# Changing a minibinder against a Bacteroidota plasmid stabilization protein

Target sequence: MAQNTIIWTQTASKQLREVLSFWNKRTHSNRFSNKLLDKIDQRLTLVASFPLEHPQTSLPEVRVAAMNHYSLFYKVKEGRIIIIAFWDNRQDPKKLLDILK

Starting minibinder: QLVEDDDNGGSGFVLTPREFRTMVSSELTLNDPDASPEAKAEARANLRRIRERLGMTPEEFAQRMRALGWPVQ

Predicted complex (target, then binder):
């Protein structure tokens, strides 16, 4: 069983920070953002264990691990799982294509 | 031309999933003007423990964190 290292791109990391900061400020609490981080950790554990079991997108080599209102877009390269986007599923999907190009 | 700020060899800056989560929570706390002094002190200690496990200087760690989009003080 290969160990897969999780690497966040700058784009994906900034997207995550923006979402977590938004919820902390809106709710005046870190409760929602901590629950979201729990879900992300759980999802990434599955991705690290079974990186090729998640659906491919129409973009070459890009896969998606969906979570309720958010999706993690990633590529698998040489034992690395590269998170290329953390996306709010309620946003306009055309904006997602611009990010993933 | 799309050389990311992540090193090609990037092997020296690998966070476990728990460390990534701790880093994220700590950075958000340090950048929250309403966080208590106690919460900020804990966040700084958590980041220091991660940096020390990675064997990085404070300057090197800060540069790597900025590359991920998480500016450390």
């Amino acid at each position: 069983m290969a160990q897969n290292t999780i690497i966040w791109t700058q784009t994906a990391s900034k997207q995550l920070r923006e979402v977590l900061s938004f919820w902390n400020k809106r709710t005046h609490s870190n409760r929602f953002s901590n629950k979201l981080l729990d879900k992300i950790d759980q999802r990434l554990t599955l991705v690290a264990s079974f990186p090729l079991e998640h659906p491919q997108t129409s973009l070459p080599e890009v896969r998606v691990a969906a979570m309720n209102h958010y999706s993690l877009f990633y590529k698998v390269k040489e034992g690395r799982i590269i998170i290329i986007a953390f996306w709010d599923n309620r946003q306009d999907p055309k904006k997602l294509l611009d990010i993933l190009k | 031309q799309l050389v990311e700020d992540d090193d090609n060899g990037g092997s020296g800056f690998v966070l476990t999933p728990r460390e990534f989560r701790t880093m994220v929570s700590s950075e958000l706390t340090l950048n929250d003007p309403d966080a208590s002094p106690e919460a900020k002190a804990e966040a700084r200690a958590n980041l220091r423990r991660i940096r020390e496990r990675l064997g990085m200087t404070p300057e090197e760690f800060a540069q790597r964190m900025r590359a991920l989009g998480w500016p450390v003080q």

Every structure here, and every gain, loss or tie in binding, is a computational estimate rather than a measurement.

## F20W/R21L/L28E

Given F20W/R21L/L28E, the model would expect greatly diminished binding, and it cannot place the variant reliably. In the starting binder's first helix, Phe20 rests against target Trp8 and Leu16, Arg21 forms a salt bridge with target Asp38, and Leu28 meets target Leu20. Extra bulk, a lost charge pair or a charge beside a hydrophobic surface could each be responsible.

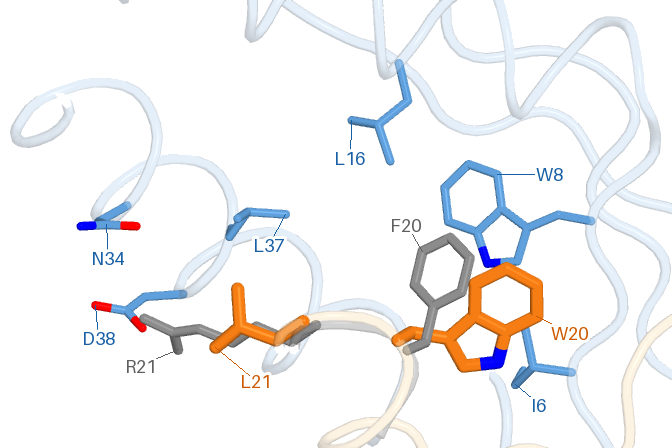
R21L and F20W overlaid on the earlier pose near target Trp8, Leu16, Leu37 and Asp38, with old side chains gray, new ones orange and target residues blue. In every panel, a dashed line is a polar contact in that particular model; only those that persist from model to model count as bonds in the text.

## V24A

Here V24A is examined. Predicted binding is enhanced, and this becomes the running best. Alanine keeps valine's contact with target Leu37, while the binder repositions and its Trp70 gains a hydrogen bond to the backbone of target Ser13. The smaller side chain may let the first helix settle more comfortably.

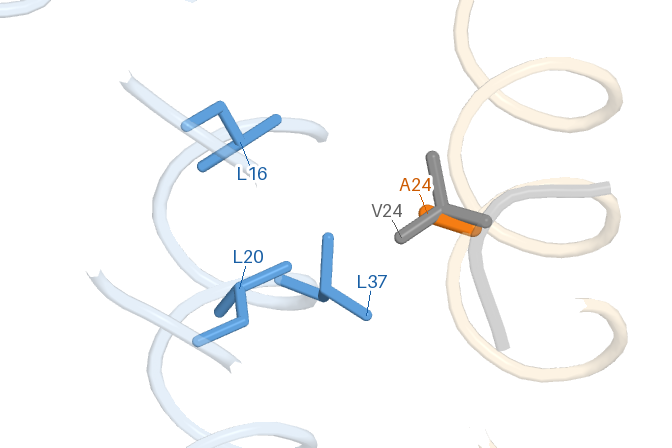
V24A with target Leu16, Leu20 and Leu37.

## S25Y

What S25Y does to predicted binding, relative to the running best, is reduce it. Binder Ser25 hydrogen-bonds to target Asn34, whereas tyrosine bonds to and leans against target Asn30. The binder moves, perhaps to accommodate the ring, and the new contacts apparently do not compensate.

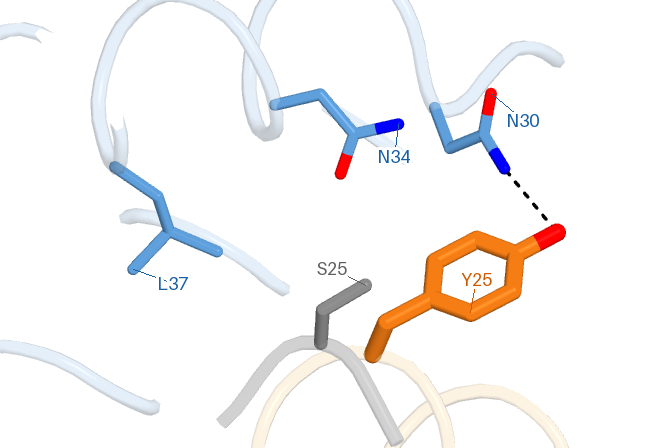
S25Y with target Asn30, Asn34 and Leu37.

## N8D/V14A/A67I

The N8D/V14A/A67I variant looks, in the model, like a better binder than the running best, and replaces it. Binder Asp8 has no lasting contact, Ala14 only grazes target Thr5, which valine lay against, and Ile67 in the third helix keeps a backbone hydrogen bond to target Gln10.

The gains appear elsewhere as the binder resettles: its Leu15 pairs backbone to backbone with target Ile6, its Leu68 meets target Gln10, and its Trp70 reaches target Leu20. No one change can be credited.

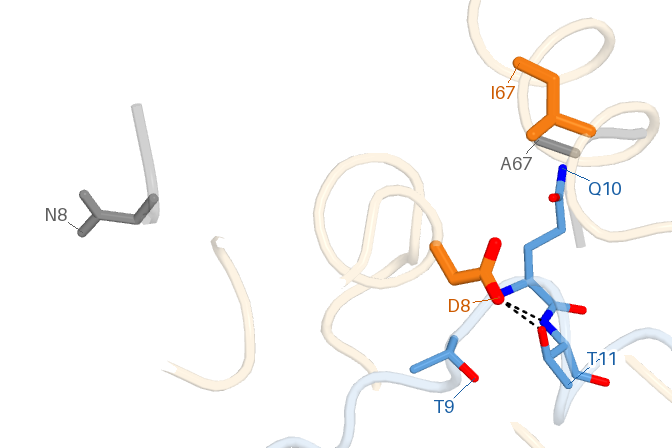
N8D and A67I near target Thr9, Gln10 and Thr11, with the old binder overlaid on the new pose.

## L2I/L15Y/P17N

Given L2I/L15Y/P17N, the model would expect much weaker binding. Binder position 2 stays marginal, but Tyr15 loses the backbone bond to target Ile6. Binder Pro17 nestled against target Ile6, Leu44 and Thr45, which asparagine merely brushes. A polar amide plausibly suits this largely hydrophobic patch less well than proline's ring.

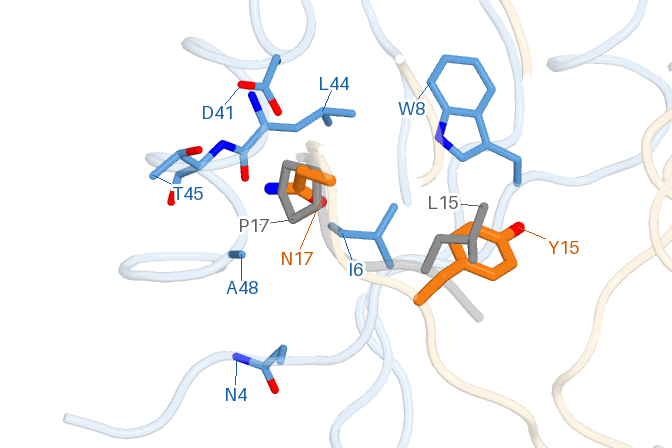
P17N and L15Y with target Ile6, Leu44 and Thr45.

## V3D/D6T/F20Y

Here V3D/D6T/F20Y is examined. Modelled binding is diminished. Binder position 3 remains unengaged, Thr6 gives up a contact with target Thr9, and Tyr20 still lies against target Trp8 and Leu16. The binder moves, and its Glu27 loses a salt bridge to target Arg17. The added hydroxyl may sit poorly among hydrophobic neighbors, though it is not tested alone.

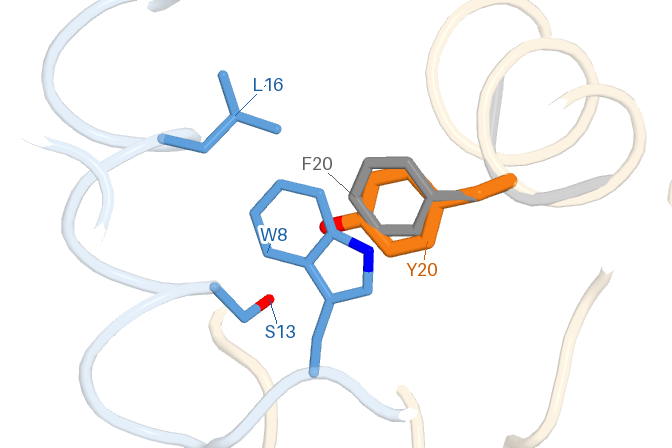
F20Y with target Trp8, Ser13 and Leu16.

## S25R/M56L/L68D

What S25R/M56L/L68D does to predicted binding is reduce it sharply, leaving no dependable bound structure. Binder Ser25 and Met56 had little or no contact, while Leu68 lay against target Gln10 and Ser13 and hydrogen-bonded to Ser13 through its backbone. Putting a charge in that close contact is a likely cost, although a long arginine at 25 could also interfere.

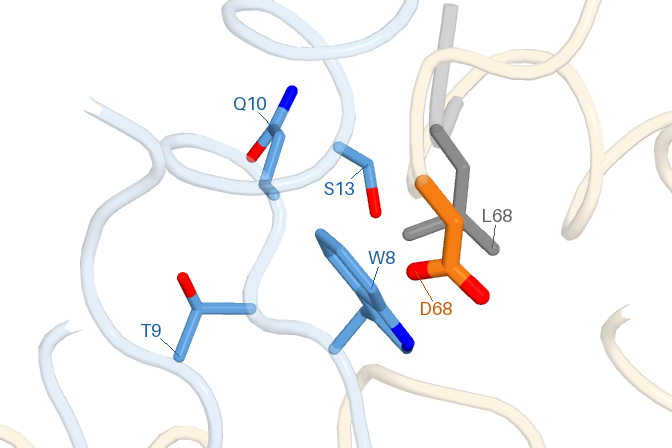
L68D with target Trp8, Gln10 and Ser13.

## A14S

The A14S variant looks like a worse binder than the running best in the prediction. Both side chains only skim target Thr5, Ile6 and Ile7. Elsewhere, binder Ser25 gains a hydrogen bond to target Asn34 and binder Leu68 loses its contact with target Gln10. A hydroxyl may be unwelcome beside the isoleucines, but the local contacts do not explain the loss.

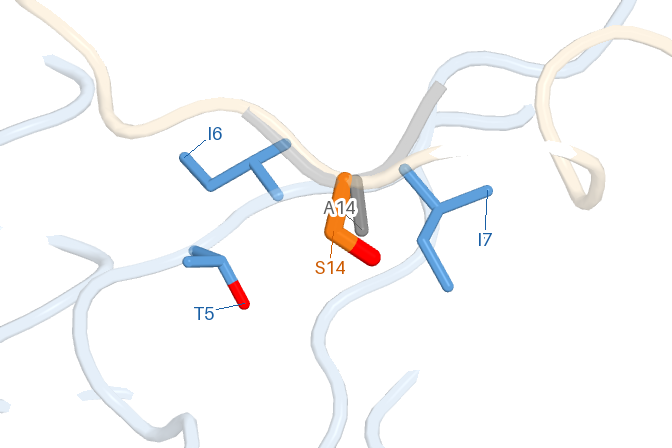
A14S with target Thr5, Ile6 and Ile7.

## G9D

Given G9D, the model would expect essentially unaltered binding, so the running best stands. Glycine in this binder loop hardly reaches the target, whereas aspartate forms a salt bridge with target Lys77. Charge pairs on flexible loops often gain little, since both partners give up water and freedom of movement.

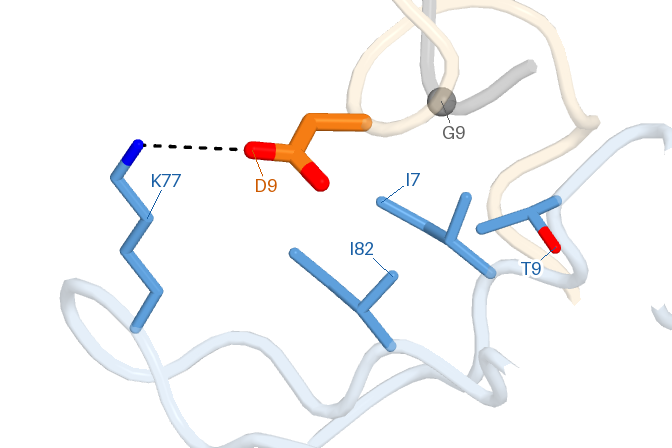
G9D with target Ile7, Thr9 and Lys77.

## A14N/F20K/R21Q

Here A14N/F20K/R21Q is examined. Predicted binding is severely diminished, and no trustworthy complex emerges. Binder Ala14 made only light contact. Lysine replaces the binder's aromatic ring beside target Trp8 and Leu16 with a charge, and glutamine cannot reproduce binder Arg21's salt bridge to target Asp38. Either could plausibly unseat the first helix.

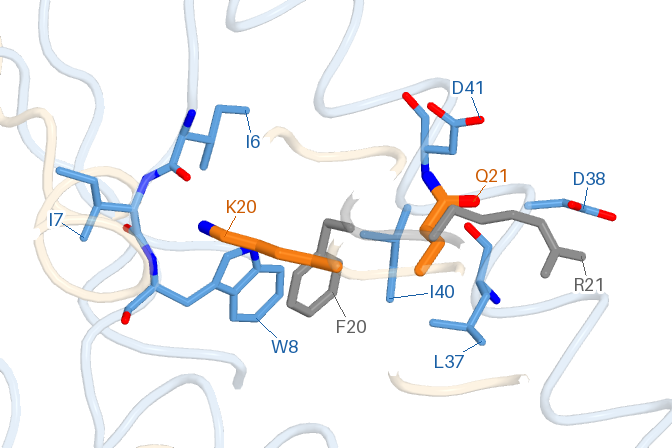
R21Q and F20K overlaid on the earlier pose near target Trp8, Leu37, Asp38 and Asp41.

## G10K/P71D/V72I

What G10K/P71D/V72I does to predicted binding is improve it, making this the running best. None of the new loop residues holds a contact with the target, and binder Pro71 had only grazed target Arg17. Binder Leu28 gains a backbone hydrogen bond to target Asn30, while binder Trp70 loses its bond to the backbone of target Ser13. The contacts offer no clear explanation, and the effect may be indirect.

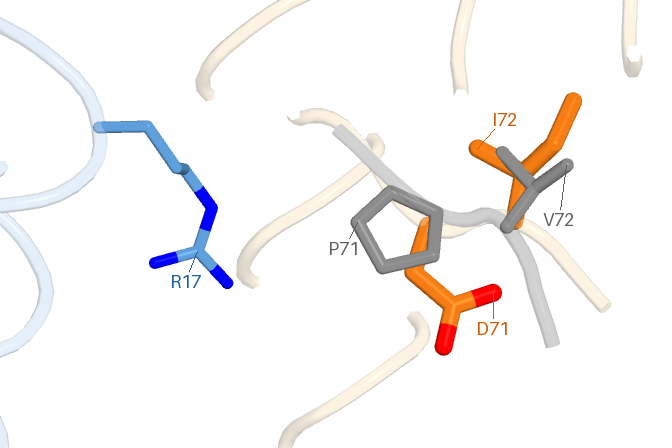
P71D and V72I with target Arg17.

## D6L/L15Y/P17I

The D6L/L15Y/P17I variant is predicted to be a far worse binder than the running best. Binder Leu6 gains contact with target Lys75 and Ile84, and Tyr15 this time keeps the backbone bond to target Ile6. Binder Ile17 bonds to the backbone of target Asn4 and meets target Ile6, but gives up proline's contact with Thr45. Binder Leu68 also loses target Gln10. With so much gained, the contacts do not account for a drop this large.

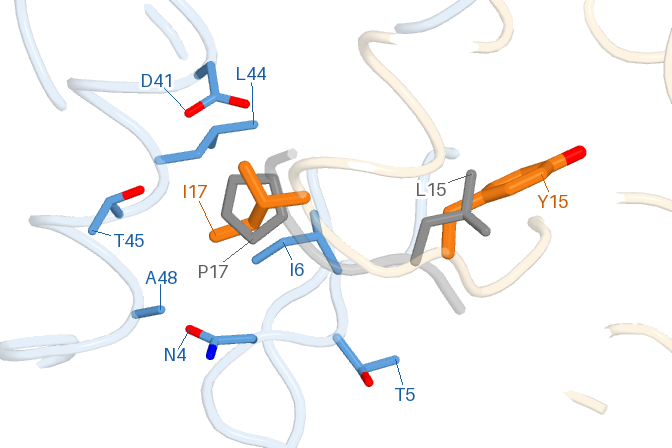
P17I and L15Y with target Asn4, Ile6, Leu44 and Thr45.

## D7A/R21Y/E27L

Given D7A/R21Y/E27L, the model would expect diminished binding. Binder position 7 stays peripheral. Tyr21 still covers target Leu37 and Asp41 but has no charge to pair with Asp38, and Leu27 abandons glutamate's salt bridge with target Arg17. The lost charge pairing is a reasonable explanation, though the changes cannot be separated.

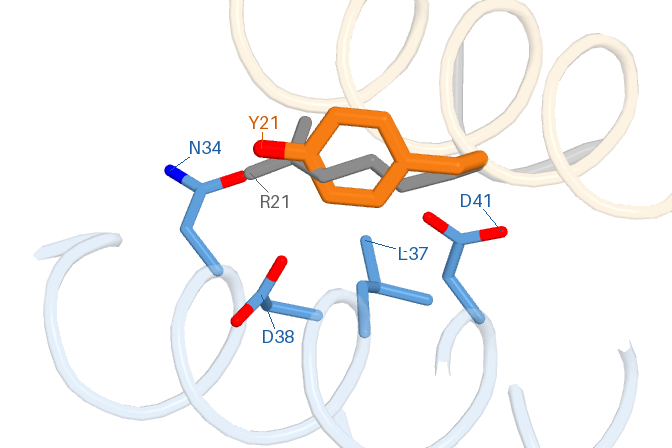
R21Y with target Leu37, Asp38 and Asp41.

## A14G/L15Y/L68D

Here A14G/L15Y/L68D is examined. Modelled binding is greatly diminished, with no credible placement on the target. In the running best, Ala14 contacts target Ile7, Leu15 bonds to the backbone of target Ile6, and Leu68 rests on target Gln10 and Ser13. Glycine may loosen the loop, and both L15Y and L68D have appeared in earlier large losses, though never alone.

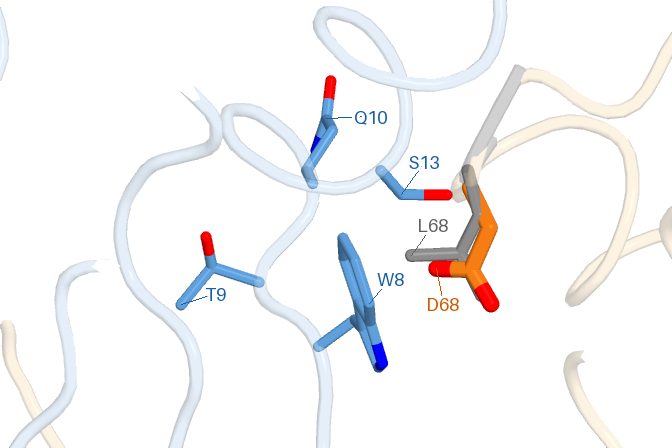
L68D overlaid on the earlier pose near target Trp8, Gln10 and Ser13.

## D8Y/L28W/T29S

What D8Y/L28W/T29S does to predicted binding is reduce it greatly. Binder Asp8, by now paired with target Lys77, becomes a tyrosine against target Thr9, Ile82 and Ile84. Binder Trp28 spreads over target Leu20, Asn30, Ser33 and Asn34 but loses the backbone bond to Asn30, and Ser29 is unengaged.

The binder moves, separating its Arg18 and Arg21 from target Asp41 and its Ala24 from target Leu37. The larger rings seem to win local contact at the expense of the first helix's fit.

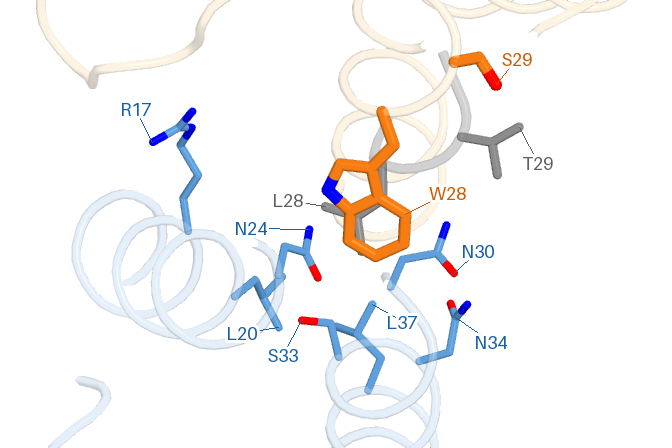
L28W and T29S with target Leu20, Asn30, Ser33 and Asn34.

## D5E/A24E/W70D

The D5E/A24E/W70D variant looks, by prediction, like a much worse binder than the running best. Binder Glu5 loses a hydrogen bond to target Thr11. Binder Glu24 pairs with target Arg17, but binder Glu27 loses that same partner. Binder Trp70 covered target Leu16, Arg17 and Leu20 and hydrogen-bonded to Ser13, whereas aspartate only brushes target Lys14. Losing that broad surface is probably a major cost.

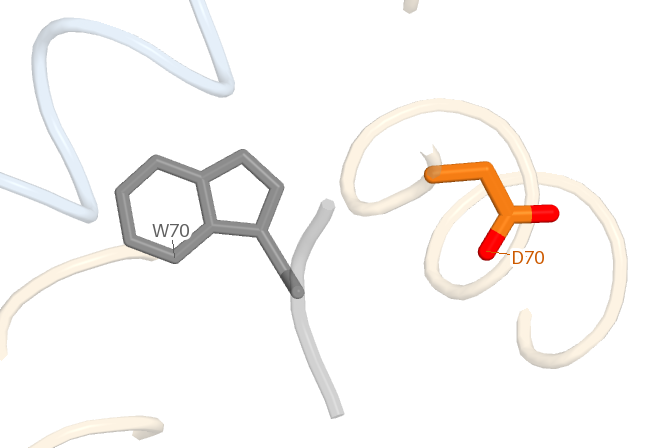
W70D with the old binder overlaid on the new pose and no target residue near enough to draw.

## The resulting design

The best design carries N8D/G10K/V14A/V24A/A67I/P71D/V72I. It is predicted to bind far better than the start, and its interface is modelled with confidence.

Final sequence: QLVEDDDDGKSGFALTPREFRTMASSELTLNDPDASPEAKAEARANLRRIRERLGMTPEEFAQRMRILGWDIQ

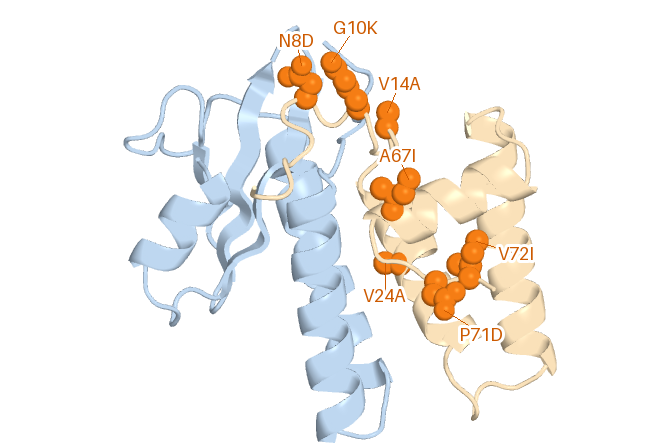
The whole final complex, with the target pale blue, the binder pale orange and side chains that differ from the start as orange spheres.

## What this target wants from a binder

The predictions favor hydrophobic cover for target Trp8, Leu16 and Leu20, supplied by binder Phe20, Leu28 and Trp70, with binder Leu68 against target Gln10 and Ser13. They also favor complementary charges along the first helix: binder Arg18 for target Asp41, Arg21 for target Asp38 and Glu27 for target Arg17. Binder Pro17 sits by target Leu44 and Thr45, and Leu15 pairs with the backbone of target Ile6. These preferences are inferred from contacts and grouped changes.

Single changes give firmer evidence, favoring small side chains at binder positions 14, 24 and 25: alanine over serine at 14, alanine over valine at 24 beside target Leu37, and serine over tyrosine at 25.

The predictions argue against charges at binder positions 20, 28, 68 and 70, larger rings at 20 and 28, tyrosine at 15, and removing Pro17 or the helix's salt bridges. An added contact is not enough in itself, and appears to count for little when it lies on a flexible loop or displaces the rest of the binder.